The target is a bacterial polymerase nucleotidyl transferase domain-containing protein.

Target sequence: MGEDVVQVMVERIVRQFRPVRIILFGSRARGEAGRWSDVDLLVVLPEVRDKRQAMVEILRALSDLPVCKDVVVTTPEEIARRGHLMGDILRAALREGKVIYQRGVELEGG

Starting nanobody, numbered sequentially along its chain: QVQLVETGGGLVQPGGSLRLSCTASGFTGGIYVVTWYRQAPGKQRELVAVIQGLINERNYTDSVRGRFTISRDNTKNMVYLQMNSLKPEDTAVYYCNVRGTNSWGQGTQVTVSS

Co-folded model of the target and the binder:
Amino acid sequence: MGEDVVQVMVERIVRQFRPVRIILFGSRARGEAGRWSDVDLLVVLPEVRDKRQAMVEILRALSDLPVCKDVVVTTPEEIARRGHLMGDILRAALREGKVIYQRGVELEGG
Amino acid sequence: QVQLVETGGGLVQPGGSLRLSCTASGFTGGIYVVTWYRQAPGKQRELVAVIQGLINERNYTDSVRGRFTISRDNTKNMVYLQMNSLKPEDTAVYYCNVRGTNSWGQGTQVTVSS
């Protein structure tokens, strides 16, 4: 049940926004969530002109889905610049999150 | 907690085939990205293949493309690596991993020797 909603979210985000990576974080990633828990996603886009606008567009694309959702938008450049800062929500999501989509253009480290 | 166990390694001649299996325990769902890595003695661990959990996409490092096939059976929580046309340079310990985690199994040894 909950996996079906996340699958739909991922399919829409991939089709419409072409992300590099989608990371599930928060209580669902920690295995602590029930079926009613929020879906927390970090969406890594290749580039972003306006992060708030990108976040709003993604949430709008998912607005009909029957789950509470949080979306954080970032880029590979921002991860490289900020990803190691203590206390940053980005660092927490990268450290605790689980990758649920990775663009197949290249294998990292390979 | 996801724990992954690799099986199916062995000794084969060049040109032979092996099928590796990756079994998840303590978790279901099939939404995570699963990767196969390999590590030869004295070398860094390198990515070999990746399979998406939610999207029907797969990818391979160039040196195995066309010879190896990654696949998934969500009903059994299994991920497979079919290795064909094996070469001595494929000799390594092979690991599966949920991408983005630091959880590793013991691996399974593949040795390709004439």

All structures and binding outcomes here are computed predictions, not measurements.

## Mutant 1

Q: What does Val33Ile+Asn59His do to the starting nanobody?

A: It is predicted to strengthen binding and becomes the best design so far. In CDR1, Ile33 still packs against target Val99 and Tyr101, but loses valine's contact with Ile100 and backbone hydrogen bond to Val99. In CDR2, residue 59 moves from target Gly104 to Val105. The whole binder shifts, and neither mutation can be credited alone.

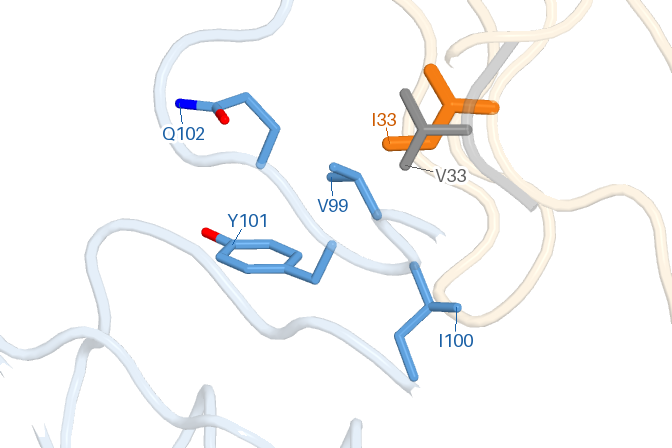
Val33Ile beside target Val99 to Gln102, with the old side chain gray, the new one orange and target residues blue. Only one of the repeated predictions is pictured each time, with dashes for its possible hydrogen bonds; a bond that most other predictions lack is treated as absent in the text.

## Mutant 2

Q: How does Gln52Glu fare in CDR2?

A: It is predicted to be severely damaging. Gln52 lies against target Tyr101, Gln102 and Val105 and hydrogen-bonds to the Gln102 backbone, whereas the mutant has no reliable pose. Glutamate has a similar shape, so its charge or its inability to donate a hydrogen bond is the likely cause.

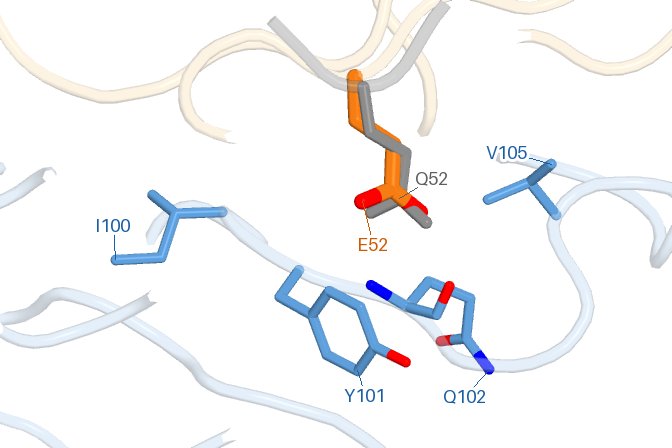
Gln52Glu, overlaid on the earlier pose, near target Tyr101, Gln102 and Val105.

## Mutant 3

Q: What about Gly29Val+Gln52Glu?

A: This is expected to be a far weaker binder, and it cannot be placed with confidence. Gly29 in CDR1 only grazes target Gly31 and Lys98. Since Gln52Glu is damaging enough alone, the pair says little about valine.

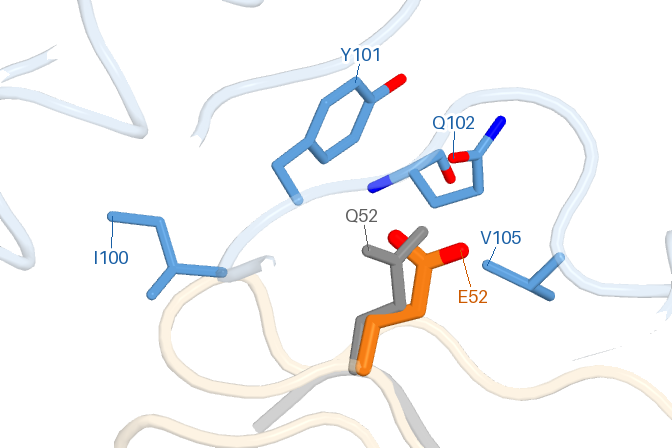
Gln52Glu, overlaid on the earlier pose, beside target Ile100 to Gln102 and Val105.

## Mutant 4

Q: What follows from Thr28Asp+Arg99Ser?

A: The pair is predicted to weaken binding greatly. Beforehand, Thr28 makes a backbone hydrogen bond to target Lys98, and Arg99 in CDR3 sits near the like-charged target Arg21. Serine should remove that repulsion, yet no convincing complex remains, and either mutation could be responsible.

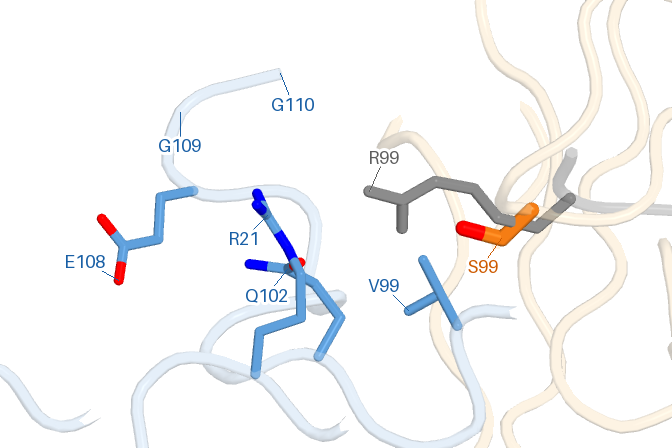
Arg99Ser near target Arg21, Val99, Gln102 and Glu108.

## Mutant 5

Q: How does the design respond to Ile33Met+Leu54Trp?

A: A much weaker binder is expected, with no settled pose. Ile33 rests on target Val99 and Tyr101, while Leu54 packs against target Gln7, Val10 and Ile100, where a helix meets a strand. Both replacements are hydrophobic, so size or shape may be the difficulty.

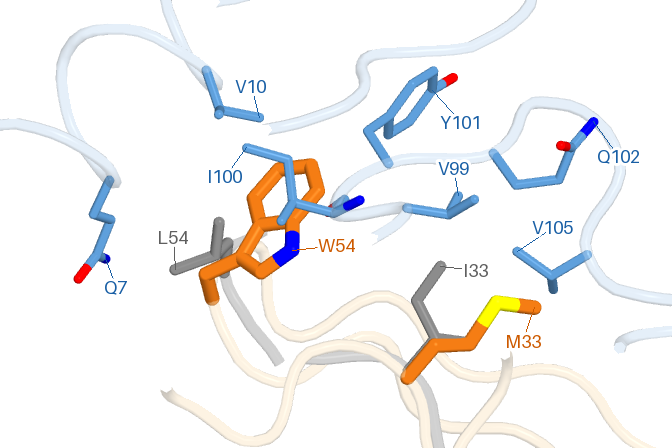
Ile33Met+Leu54Trp, overlaid on the earlier pose, near target Gln7, Val10, Val99 and Tyr101.

## Mutant 6

Q: What is the effect of Ile55Gln+Arg99Thr?

A: It is predicted to be highly damaging and leaves the binder's placement uncertain. Threonine removes the positive charge near target Arg21, while glutamine puts a polar group where Ile55 meets target Tyr101. Losing that hydrophobic contact could be costly, though the two effects cannot be separated.

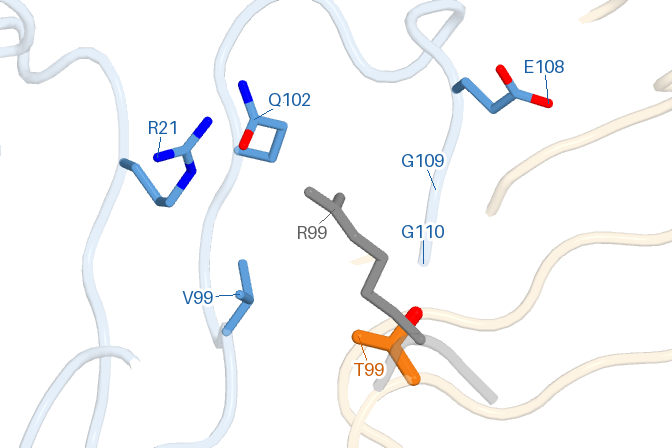
Arg99Thr, overlaid on the earlier pose, near target Arg21, Val99 and Glu108.

## Mutant 7

Q: What happens with Arg99Tyr?

A: It is predicted to be advantageous and joins the best design so far. Tyr99 packs against target Val99, Gln102, Val105 and Glu108 and hydrogen-bonds to Glu108, although binder Gln52 loses its packing on Gln102. The neutral ring probably helps by covering this surface while removing the repulsion from target Arg21.

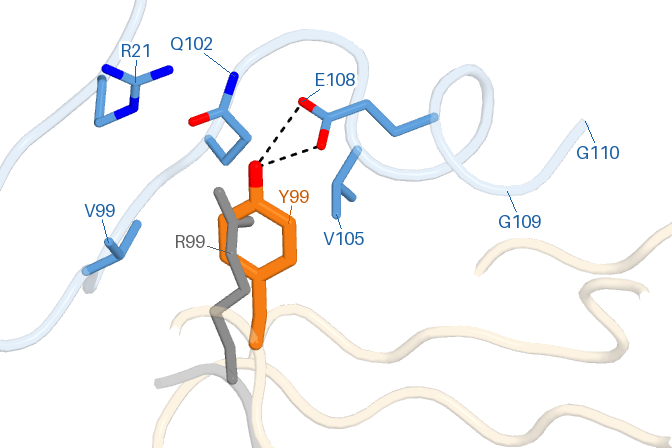
Arg99Tyr among target Arg21, Val99, Gln102, Val105 and Glu108.

## Mutant 8

Q: How does Gly29Ser+Ile33Tyr play out in CDR1?

A: Binding is predicted to weaken sharply, and no dependable pose emerges. Gly29 only brushes the target, whereas Ile33 sits on the target strand from Val99 to Tyr101. A ring may be too bulky there, though losing glycine's flexibility could also matter.

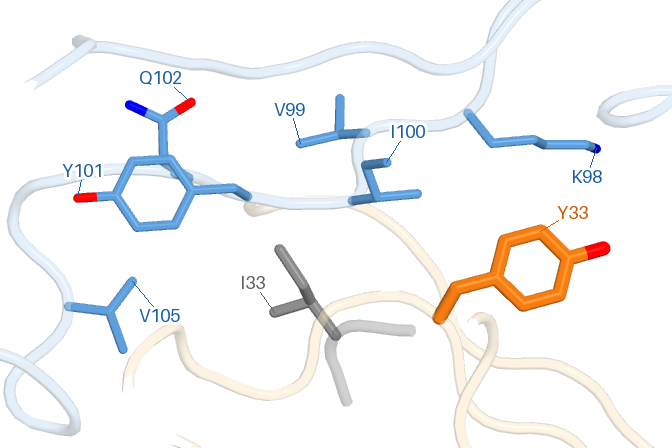
Ile33Tyr beside target Lys98 to Gln102 and Val105.

## Mutant 9

Q: What does Gly53Met+Ile55Val do in CDR2?

A: It is expected to give a stronger binder, and both mutations are carried forward. Residue 53 has no lasting target contact before or after. Val55 keeps isoleucine's contact with target Tyr101 but drops Glu11, and binder Gln52 loses target Val105. These contacts do not explain the gain.

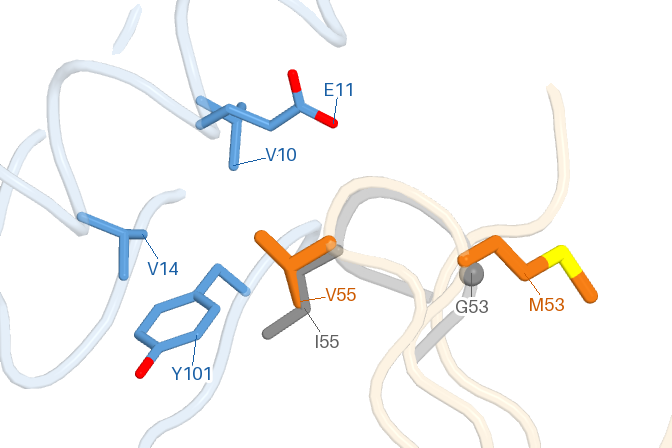
Gly53Met+Ile55Val with target Val10, Glu11, Val14 and Tyr101.

## Mutant 10

Q: What if His59Asn restores the starting residue?

A: It is predicted to be tolerated, with no clear gain, so histidine stays. His59 leans on target Glu106, while asparagine just reaches Leu107. The hydrogen bond from binder Tyr99 to target Glu108 also disappears, suggesting that neither lost contact is essential.

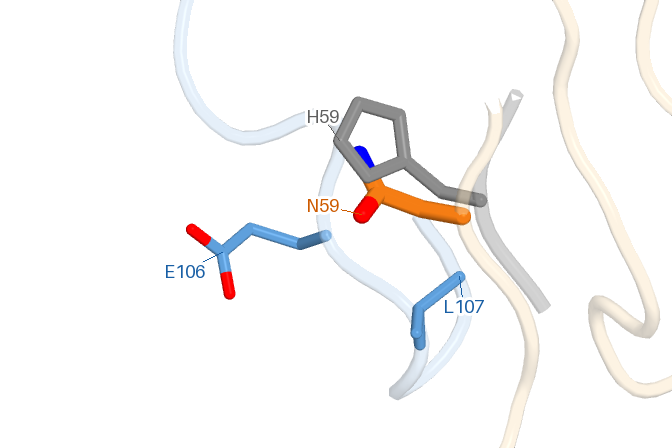
His59Asn beside target Glu106 and Leu107.

## Mutant 11

Q: How does Gly29Phe+Ile33Phe compare?

A: It is expected to be a far weaker binder, lacking any clear docking position. Ile33 contacts target Val99 through Gln102, and Gly29 skims target Arg28 through Gly31 and Lys98. Either site may lack room for a ring.

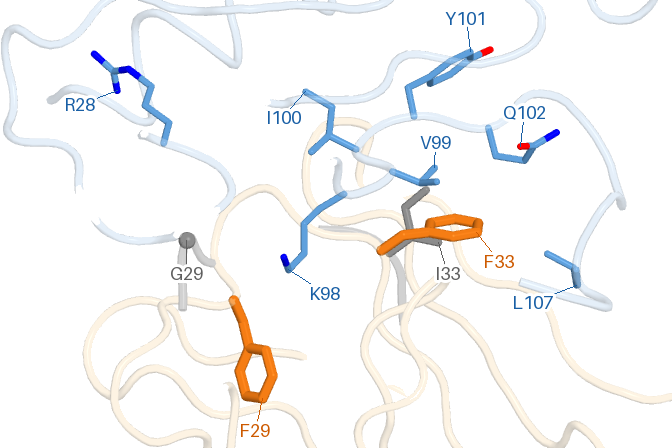
Gly29Phe+Ile33Phe near target Arg28 and Lys98 to Gln102.

## Mutant 12

Q: What comes of Gly30Glu+Leu54Trp?

A: The pair is predicted to be very damaging, with no trustworthy pose. Gly30 hardly reaches target Lys98, while Leu54 fits against target Gln7, Val10 and Ile100. Both mutants carrying Trp54 fare badly, which suggests crowding, but neither tests it alone.

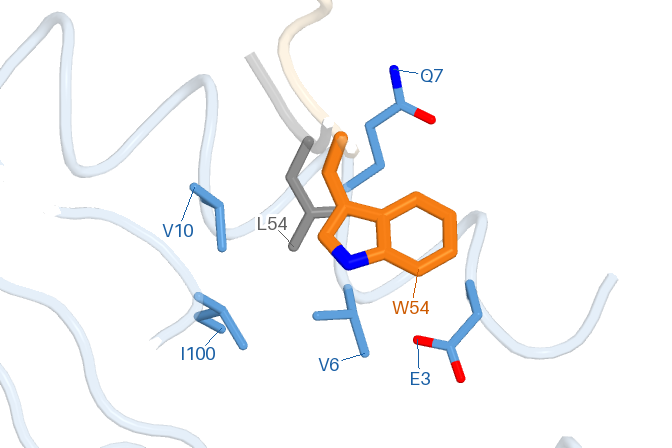
Leu54Trp, overlaid on the earlier pose, near target Gln7, Val10 and Ile100.

## Mutant 13

Q: And what does Leu54Tyr do?

A: It is predicted to weaken binding, so leucine stays. Tyrosine keeps the contacts with target Gln7, Val10 and Ile100 and adds Val6. Binder Val55 gains target Val14, while binder Tyr32 trades target Leu24 for Lys98. The larger, more polar side chain may disturb the fit despite touching more of the helix.

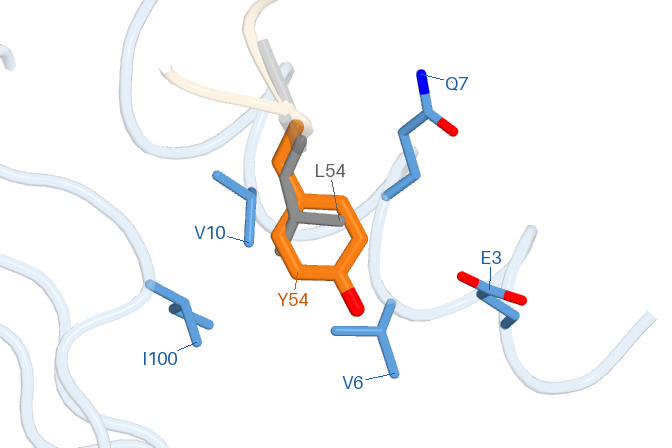
Leu54Tyr beside target Val6, Gln7, Val10 and Ile100.

## Mutant 14

Q: What results from Ile33Glu+His59Asn?

A: Binding is predicted to weaken drastically, leaving no well-defined complex. His59Asn, next to target Glu106, is tolerated alone, which points to Ile33Glu. It probably buries a charge where isoleucine packs against target Val99 through Gln102.

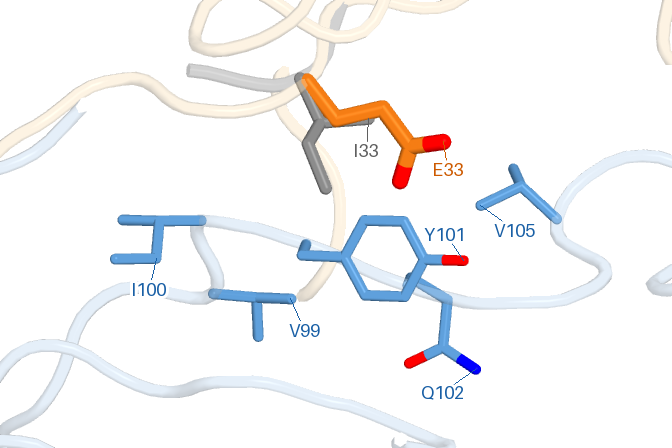
Ile33Glu, overlaid on the earlier pose, beside target Val99 to Gln102.

## Mutant 15

Q: How does Glu57His affect the design?

A: It is predicted to be tolerated, leaving binding about the same, and is not kept. Glu57 in CDR2 only grazes target Tyr101, and histidine makes no steady contact, as suits a peripheral position. Binder Gln52 regains target Val105 without evident benefit.

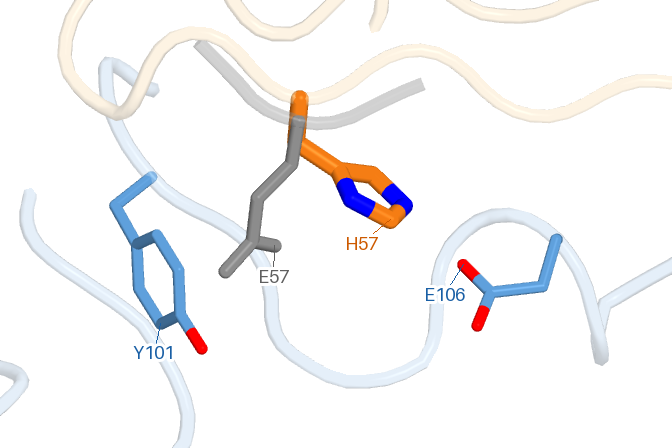
Glu57His with target Tyr101 and Glu106.

## Mutant 16

Q: Where does Tyr32Arg+Val55Tyr lead?

A: The mutant is expected to be a much weaker binder, and its pose is unresolved. Tyr32 covers target Leu24 and Ile100, a hydrophobic patch that may suit arginine poorly. Val55 sits against target Tyr101, where another ring might not fit. Either could explain the loss.

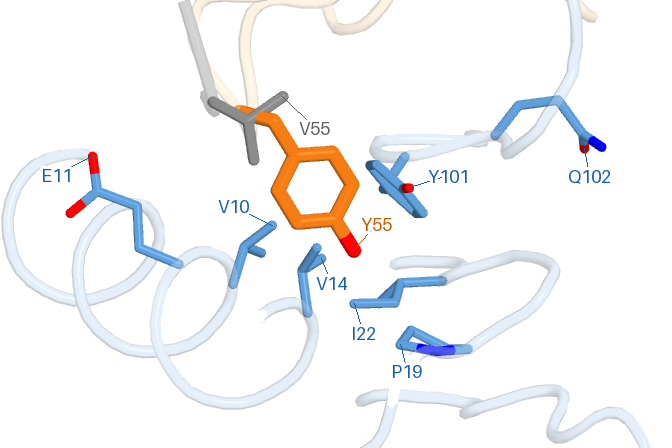
Val55Tyr, overlaid on the earlier pose, near target Val10, Glu11, Val14 and Tyr101.

## Mutant 17

Q: What is the outcome of Gln52Leu+His59Tyr?

A: It is predicted to be strongly damaging, with no credible placement. Leucine cannot reproduce the hydrogen bond from Gln52 to the target Gln102 backbone, echoing Gln52Glu. Replacing His59 against target Glu106 may also contribute.

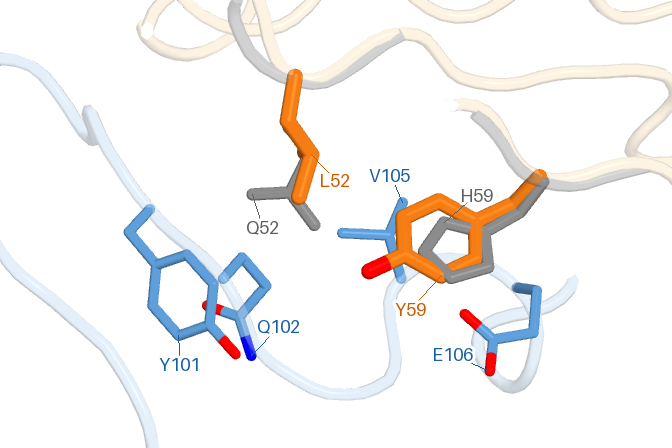
Gln52Leu+His59Tyr, overlaid on the earlier pose, near target Tyr101, Gln102, Val105 and Glu106.

## Mutant 18

Q: How does Gly29Ser+Tyr99Ile fare?

A: It is predicted to weaken binding greatly. Ser29 gains packing and a hydrogen bond with target Lys98. Ile99 keeps target Val99 and adds Leu107, but gives up tyrosine's contacts with Gln102, Val105 and Glu108. The binder shifts: its Thr28 loses hydrogen bonds to target Arg30 and Lys98, and its Tyr32 leaves target Leu24. These losses probably outweigh the gains, whichever mutation drives them.

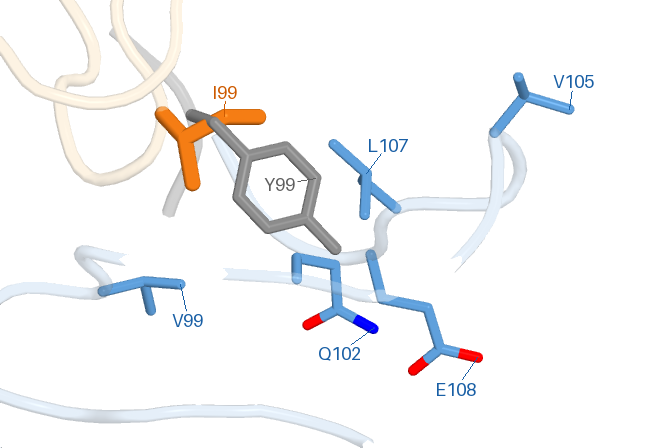
Tyr99Ile among target Val99, Gln102, Val105, Leu107 and Glu108.

## What the target wants

The best design overall is mutant 9, which carries Val33Ile+Gly53Met+Ile55Val+Asn59His+Arg99Tyr. It is expected to be a far stronger binder than the starting nanobody, and its interface is predicted with confidence.

Final sequence: QVQLVETGGGLVQPGGSLRLSCTASGFTGGIYIVTWYRQAPGKQRELVAVIQMLVNERHYTDSVRGRFTISRDNTKNMVYLQMNSLKPEDTAVYYCNVYGTNSWGQGTQVTVSS

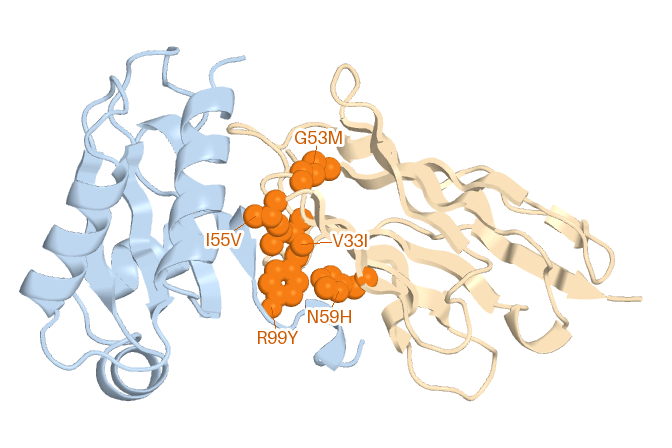
The final complex, with the target pale blue, the binder pale orange and side chains that differ from the start as orange spheres.

The predictions favor a binder that covers the target strand from Lys98 to Gln102 with closely fitting, uncharged side chains. They favor a branched aliphatic residue at binder position 33, glutamine at 52 to hydrogen-bond to the target backbone, and tyrosine at 99 to span target Val99 to Glu108. Around these, binder Tyr32 covers target Leu24 and Ile100, Leu54 bridges the target's helix and strand, Val55 rests on target Tyr101, and Thr28 hydrogen-bonds to target Arg30 and Lys98. Binder positions 57 and 59 allow some variation.

The predictions disfavor negative charge at binder positions 33 and 52 and aromatic bulk at 54. Rings at 33 or 55 and replacements for Gly29 also look risky, although that evidence comes only from paired mutations.